A minibinder for an Actinomadura PKD domain-containing protein

The surface this binder covers is made of a short helix, the loop that follows it and several neighbouring strands, with exposed aromatic and other nonpolar side chains among charged ones. It belongs to a PKD domain-containing protein from Actinomadura, and the sequence shown may be just one domain of that protein.

Target sequence: MFVTPPPKTPTADVVAMAWASFELPAPSPHTNPSGRSWVALPTYLWVDPSGWRPLRARAAVDGQTVTMTGTPRRVEWSLGDGAVGCDGPGTPYRPGGPPSNCSYAYRRSGSYTVTATAYYSVSWTCEGACDARGGTYGTFPVSASTSLTVQEIQTRTTG

Starting binder: MEVKMNSSEERKEKIKELLKRLAKKMIKFMKGFEKAGFEDSKEAEEMMKQFMEIYEILKKMAQ

Here is the predicted structure of the unmutated complex.
């Protein structure tokens, strides 16, 4: 009968190293129209899709390789006039492109800070002489903001 | 990719750098909760507990 020798470094230590080296980028928020919109006009909300992908970091110690994975799940938009949750990065405007799946129509004119908060699910796996094969760390927010001036073309309130 | 260094001194310096990166990451996430209006939420509290656990592990490795 053979017993596996105990690992010199706990897997948790290797996970801690991988986690500390791991970076989750802030979203790049955009609107269409950019910088300005109008009351009752649907404003497209989107983040740069190039960052909407699984992100990974690795640590390898004493025959253990831990891979941390951060997966963007959703964006919560704080709009000053309200809030919108979107399950993806939104749809950037393109001529002839698909309609937006992430938009908001302002009810009041004003100067607003538009904040996108991207939520990442974080998990890890371990290959080699590991104490455990994987785990999760839950969900982590990263925020960034842009400005939007909303003007009236037509009021949506009763006149 | 991070790998174990050839000397104890090099390992300690790398861990100290990782501690700095962890602290900056904690601040970034707390600002994210603050901007979203959830700085006092259960989610923010759980994140802080996880960061403190990781911090203590790395701190012990740097000793």
């Amino acid at each position: 009968m053979f017993v596996t020798p105990p690992p010199k470094t706990p897997t948790a230590d290797v996970v801690a190293m991988a986690w500390a080296s791991f970076e989750l980028p802030a979203p790049s928020p955009h609107t269409n129209p950019s910088g300005r919109s109008w009351v009752a006009l649907p404003t497209y909300l989107w983040v740069d899709p190039s960052g909407w992908r699984p992100l990974r970091a690795r640590a390898a110690v004493d025959g253990q390789t831990v891979t941390m994975t951060g997966t963007p799940r959703r964006v919560e938009w704080s709009l000053g006039d309200g809030a919108v949750g979107c399950d993806g990065p939104g749809t950037p405007y393109r001529p002839g492109g698909p309609p937006s799946n992430c938009s908001y129509a302002y009810r009041r004119s004003g100067s607003y800070t538009v904040t996108a908060t991207a939520y990442y699910s974080v998990s890890w796996t371990c290959e080699g002489a590991c104490d455990a094969r994987g785990g999760t760390y839950g969900t982590f927010p990263v925020s960034a903001s842009t400005s939007l001036t909303v003007q009236e073309i037509q009021t949506r309130t009763t006149g | 990719m991070e790998v174990k260094m050839n000397s104890s001194e090099e390992r300690k310096e790398k861990i100290k750098e990782l501690l700095k990166r962890l602290a900056k990451k904690m601040i970034k996430f707390m600002k994210g909760f603050e901007k979203a209006g959830f700085e006092d939420s259960k989610e923010a509290e759980e994140m802080m507990k996880q960061f403190m656990e990781i911090y203590e592990i790395l701190k012990k490795m740097a000793q």

The 63-residue binder has an opening strand and two helices joined by a loop. Its first helix lies across the target's M17 to L24 and reaches F140 to S143, while its second meets D13, A16, M17, W19, Y137 and F140. All structures and binding outcomes here come from computation, not experiment. Each design is made from, and compared with, the template, meaning the best binder so far.

Could K to L at position 28 give the binder a tighter hold on the target? No, the predicted hold is looser. This first-helix lysine hydrogen bonds to the backbone of the target's L24 and rests against V142. Leucine cannot donate that bond and finds no lasting partner, and the binder's nearby K25 loses its salt bridge to the target's E23. A long side chain with a polar tip seems to suit this spot.

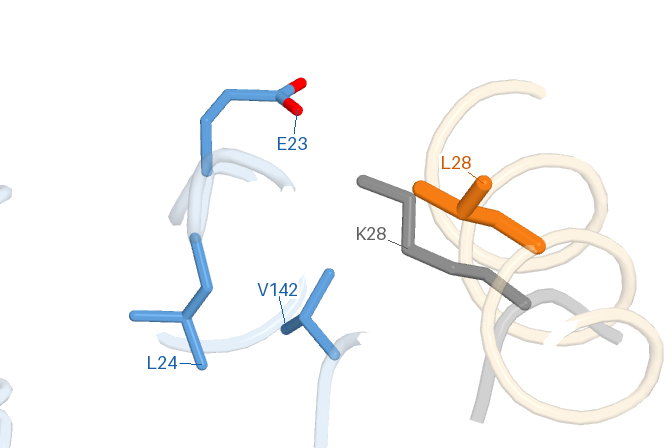
K to L at position 28 near the target's E23, L24 and V142, with the old side chain gray, the new one orange and target residues blue. These views use one predicted model apiece and draw its polar contacts as dashes; some don't hold up in repeat predictions, and the text doesn't count them.

Assuming a design with I to K at position 27 were built, would it beat the template at binding? Probably not; it is predicted to fall short. Neither residue at this first-helix position makes steady contact with the target. Elsewhere the binder's I15 leaves the target's M17 and its K25 leaves A20, so the effect may be indirect, perhaps through the packing of the helix.

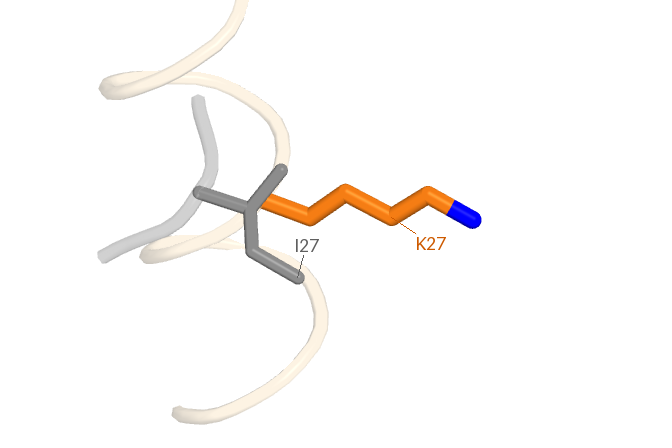
I to K at position 27, with no target residue close enough to draw.

If the binder carried K to V at position 25, would its binding get stronger? No, it is expected to weaken greatly, and the design has no reliable placement on the target. The first helix's K25 lies against the target's W19 and A20, hydrogen bonds to the backbone of A20 and F22, and pairs with E23. Short, branched valine has neither the reach nor the charged tip for that work, which probably explains the loss.

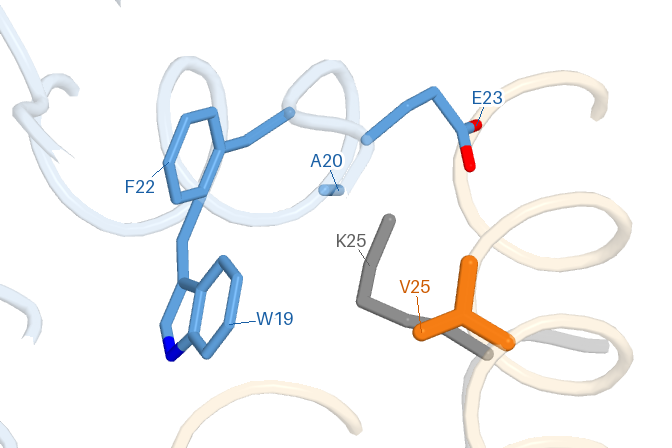
K to V at position 25, overlaid on the template's pose, with the target's W19, A20, F22 and E23.

What consequence does R to H at position 21 have for binding? Predicted binding becomes weaker, and where the binder sits becomes uncertain. From the first helix, arginine leans on the target's S21, hydrogen bonds to its backbone and forms a salt bridge with E23. Histidine is shorter and mostly uncharged, so it is likely a poor partner for that acidic loop residue.

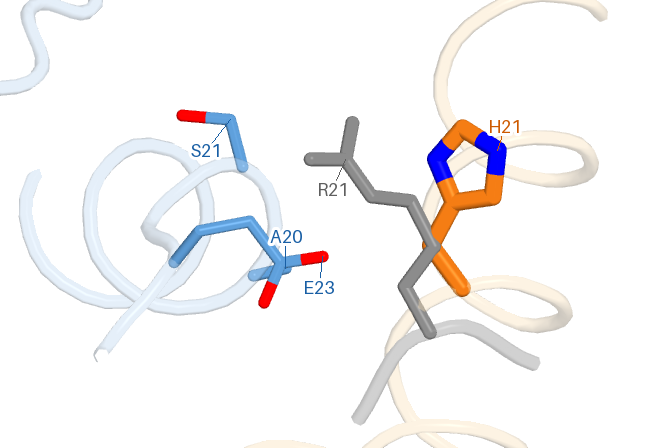
R to H at position 21, with the target's A20, S21 and E23.

Is this binder improved by F to E at position 38? It appears so, by prediction. In the loop between the binder's helices, phenylalanine only grazes the target's Y119. Glutamate hydrogen bonds to that tyrosine and forms a salt bridge with R74, apparently outweighing the like charge of the target's E76 nearby. The binder's K28 also gains a salt bridge to E23. This design becomes the template, carrying E38 forward.

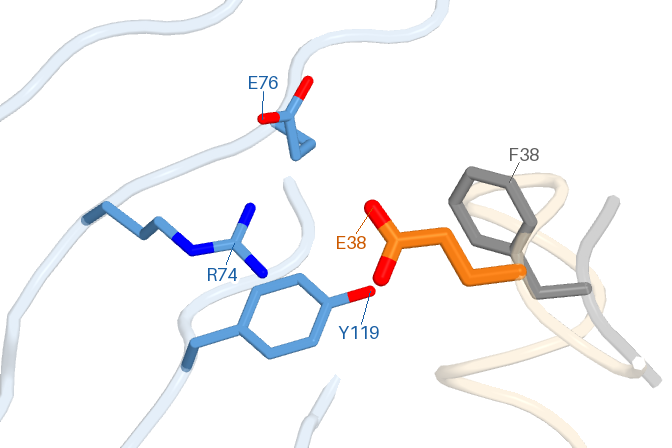
F to E at position 38, with the target's R74, E76 and Y119.

Is binding lost with Q to N at position 50? Yes, predicted binding declines sharply. Glutamine in the second helix lies against the target's Y137 and hydrogen bonds to its backbone. Asparagine offers the same amide on a shorter stem and keeps both interactions, so the contacts do not explain the drop.

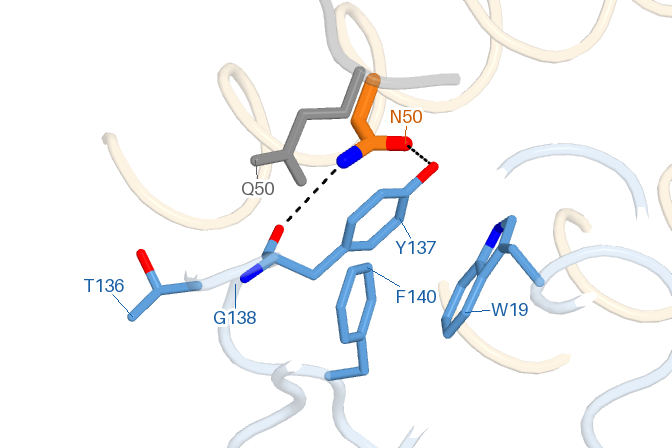
Q to N at position 50, with the target's W19, Y137 and F140 among the residues drawn.

Could G to Q at position 32, Q to R at position 50 and L to N at position 58 together tighten the binder's hold? No, the modelled hold is looser. The binder's Q32 reaches the target's V142 and the backbone of S143, and R50 keeps the contacts with Y137. Polar N58, however, gives up leucine's nonpolar fit against A16 and M17. The whole binder shifts, drawing its I15 off M17 and its L18 off A20 and S21. Lost packing on the target's helix may matter, but no one substitution can be blamed.

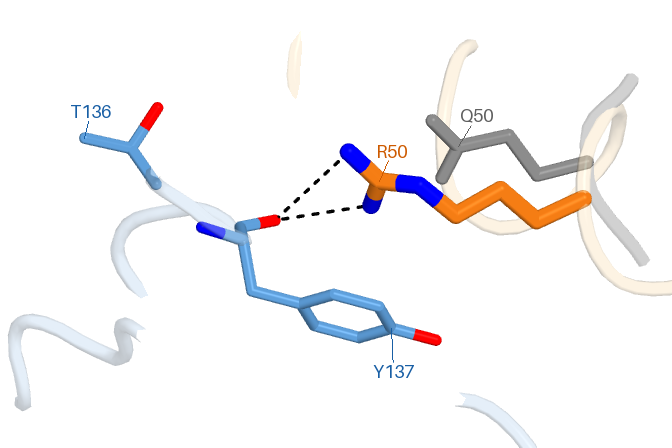
Q to R at position 50, with the template overlaid on the new pose, beside the target's T136 and Y137.

Would a design with M to Q at position 1, if built, outdo the template? Probably not; the two are predicted to be about even. At the tip of the binder's strand, methionine merely brushes the target's S21, A57 and R58, and glutamine makes no lasting contact. There seems little to lose here in this template, which is kept.

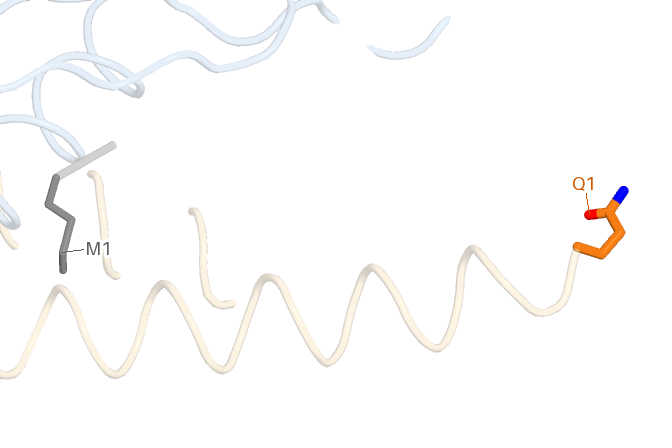
M to Q at position 1, with the template overlaid on the new pose and no target residue near enough to show.

If the binder carried K to I at position 4, would it bind more strongly? No, its computed binding weakens instead. The lysine on the binder's strand has no steady target partner, and isoleucine only skims the target's A60. The contacts give no clear reason for the decline.

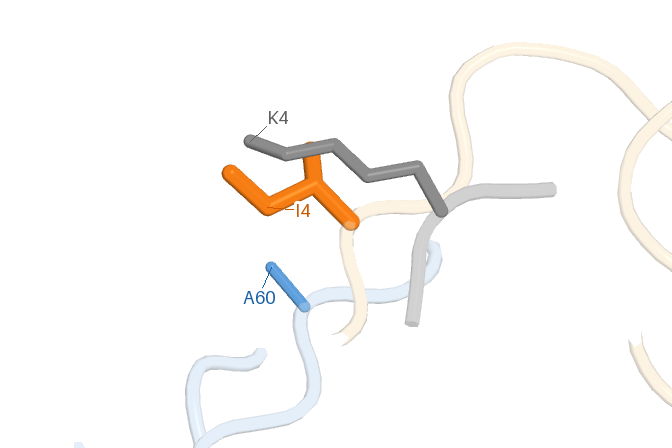
K to I at position 4, with the target's A60.

What does F to S at position 29 do to binding? Very little; predicted binding is about unchanged. The first-helix phenylalanine nestles among the target's W19, L24, F140, P141 and V142. Serine keeps only F140 and P141, while the binder's M47 picks up T139 and its K25 bonds to the backbone of W19. Those gains may compensate, but the ring evidently matters less than its contacts suggest. The template keeps F29.

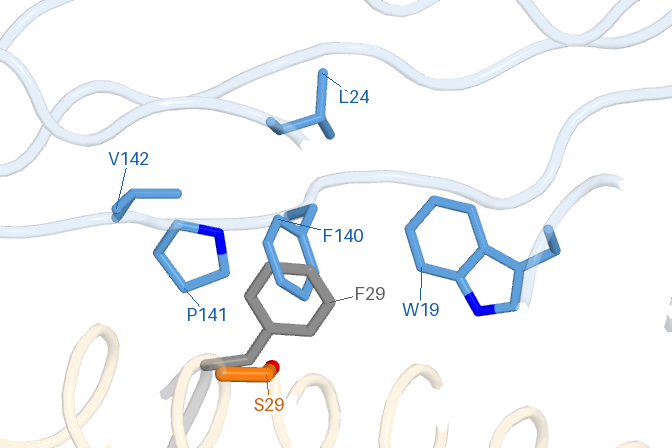
F to S at position 29, with the target's W19, L24, F140, P141 and V142.

Is the binder improved by Q to K at position 50? It appears not; predicted binding worsens greatly. Lysine retains the backbone hydrogen bond and packing with the target's Y137 and even adds F140, though the binder's K28 loses its salt bridge to E23. Every replacement for Q50 so far preserves the Y137 contacts, so those alone cannot explain the preference for glutamine.

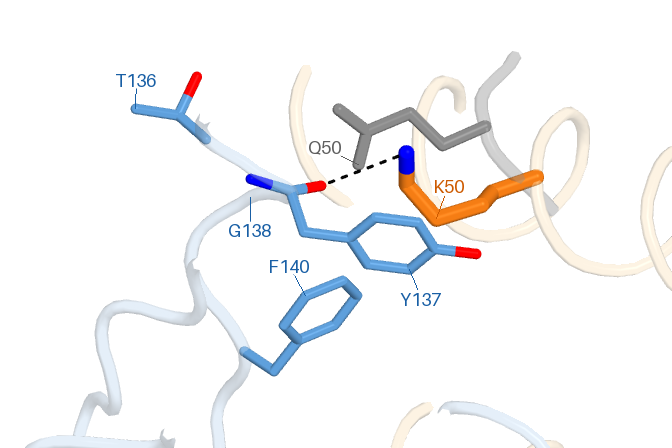
Q to K at position 50, with the target's T136, Y137, G138 and F140.

Is binding lost with M to Y at position 1, F to L at position 29 and E to Q at position 38? Yes, the prediction is a steep decline. The binder's Y1 gains packing on the target's S21 and a backbone bond with R58, but L29 keeps only V142. Neutral Q38 loses the salt bridge to R74 and the hydrogen bond to Y119. Since serine is tolerated at position 29, losing E38 is a plausible contributor, though this design does not isolate it.

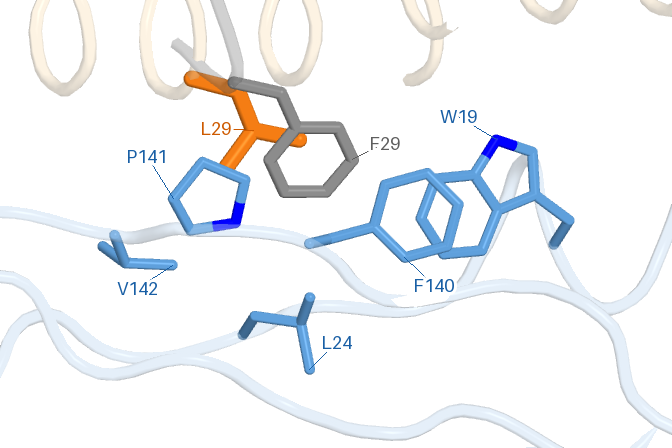
F to L at position 29, with the target's W19, L24, F140, P141 and V142.

Could L to Q at position 18, G to A at position 32 and A to L at position 36 give a tighter hold? No, a far looser one is predicted, with no dependable binding position. All three sit in the binder's first helix. L18 covers the target's M17, A20 and S21, G32 lies close to P141 and S143, and A36 fits against T117 and Y119. Polarity at the first site or extra bulk at the others could be responsible.

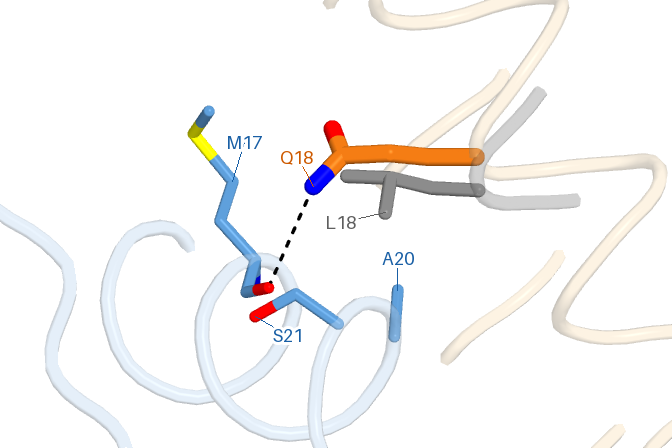
L to Q at position 18, with the target's M17, A20 and S21.

Assuming a design with V to L at position 3, K to R at position 60 and M to H at position 61 were built, would it beat the template? Most likely yes, according to the prediction. Where valine only grazes the target, the binder's L3 settles against M17, S21 and A59, and its backbone bonds to R58 and A60. The binder's M5 also pairs with A60, and its M1 meets F22 and A57.

In the second helix, R60 forms a salt bridge with the target's D13, which lysine did not. H61 keeps methionine's packing on D13 and M17 and adds a hydrogen bond to D13. Both ends of the binder seem better anchored, although the credit cannot be divided. All three substitutions pass into the new template.

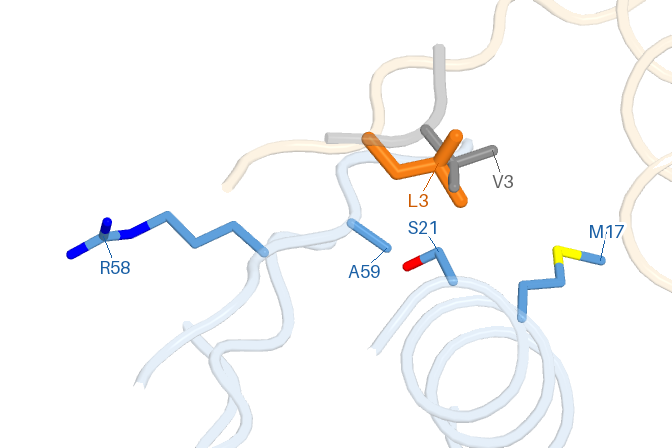
V to L at position 3, with the target's M17, S21, R58 and A59.

If the binder carried M to P at position 5, K to E at position 25 and G to N at position 32, would binding strengthen? No, it is predicted to weaken greatly, and no trustworthy pose emerges. Proline lacks the backbone NH used in strand pairing, where the binder's M5 bonds to the target's A60. Glutamate cannot donate K25's hydrogen bonds to the backbone of W19 and F22, and brings negative charge near the target's E23. Asparagine adds bulk near S143. Any of these could contribute.

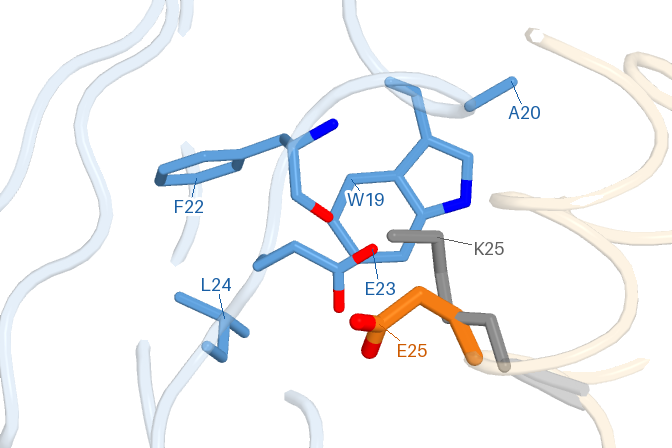
K to E at position 25, overlaid on the template's pose, with the target's W19, A20, F22, E23 and L24.

What follows from K to R at position 25, E to Y at position 38 and I to P at position 57? Computed binding becomes much weaker, and the binder's placement is doubtful. Arginine keeps the charge of K25 but presents a broader tip to the target's backbone. Tyrosine replaces the carboxylate that bonds to Y119. Proline may disrupt the second helix where I57 rests on the target's D13 and A16. Their separate effects are unknown.

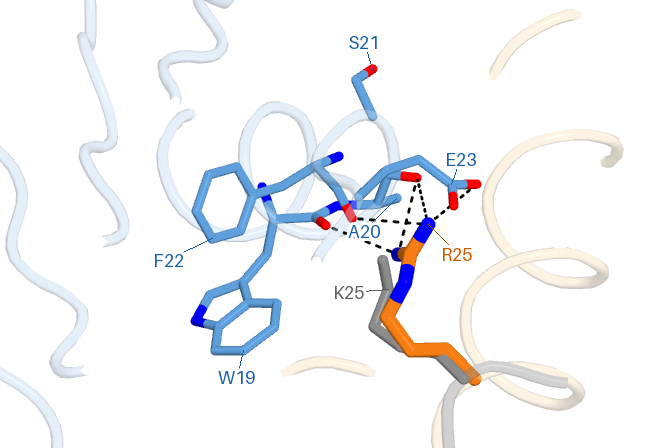
K to R at position 25, with the target's W19, A20, S21, F22 and E23.

The best design overall combines V to L at position 3, F to E at position 38, K to R at position 60 and M to H at position 61. It is predicted to bind far better than the starting binder, with a confidently modelled interface.

Final binder: MELKMNSSEERKEKIKELLKRLAKKMIKFMKGFEKAGEEDSKEAEEMMKQFMEIYEILKRHAQ

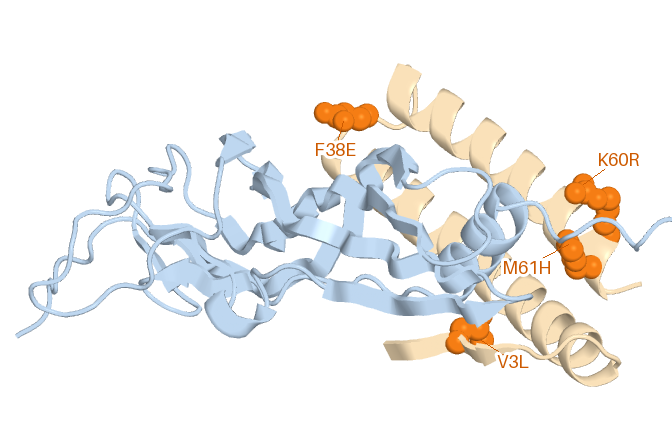
The final complex, with the target pale blue, the binder pale orange and side chains that differ from the start as orange spheres.

The predictions favor a binder with long, positive side chains at positions 21, 25 and 28, where they reach the exposed backbone and E23 of the target's loop. They favor glutamine at position 50 against the target's Y137, and glutamate at position 38, whose hydrogen bond to Y119 persists in the final design even though its salt bridge to R74 does not.

With less certainty about each residue, they favor an opening strand paired with the target's R58 and A60, nonpolar binder residues L3, M5, I15, L18, I54, I57 and L58 over the target's helix, and R60 and H61 facing its D13. Binder position 29 tolerates serine despite its nonpolar surroundings.

The predictions argue against the shorter or uncharged replacements tried at binder positions 21, 25 and 28, against asparagine or lysine at 50, and against lysine at 27 or isoleucine at 4, even though those two sites hardly meet the target. Prolines in the strand or helices and added bulk at 32 or 36 also look unfavorable, though they appear only in combination with other substitutions.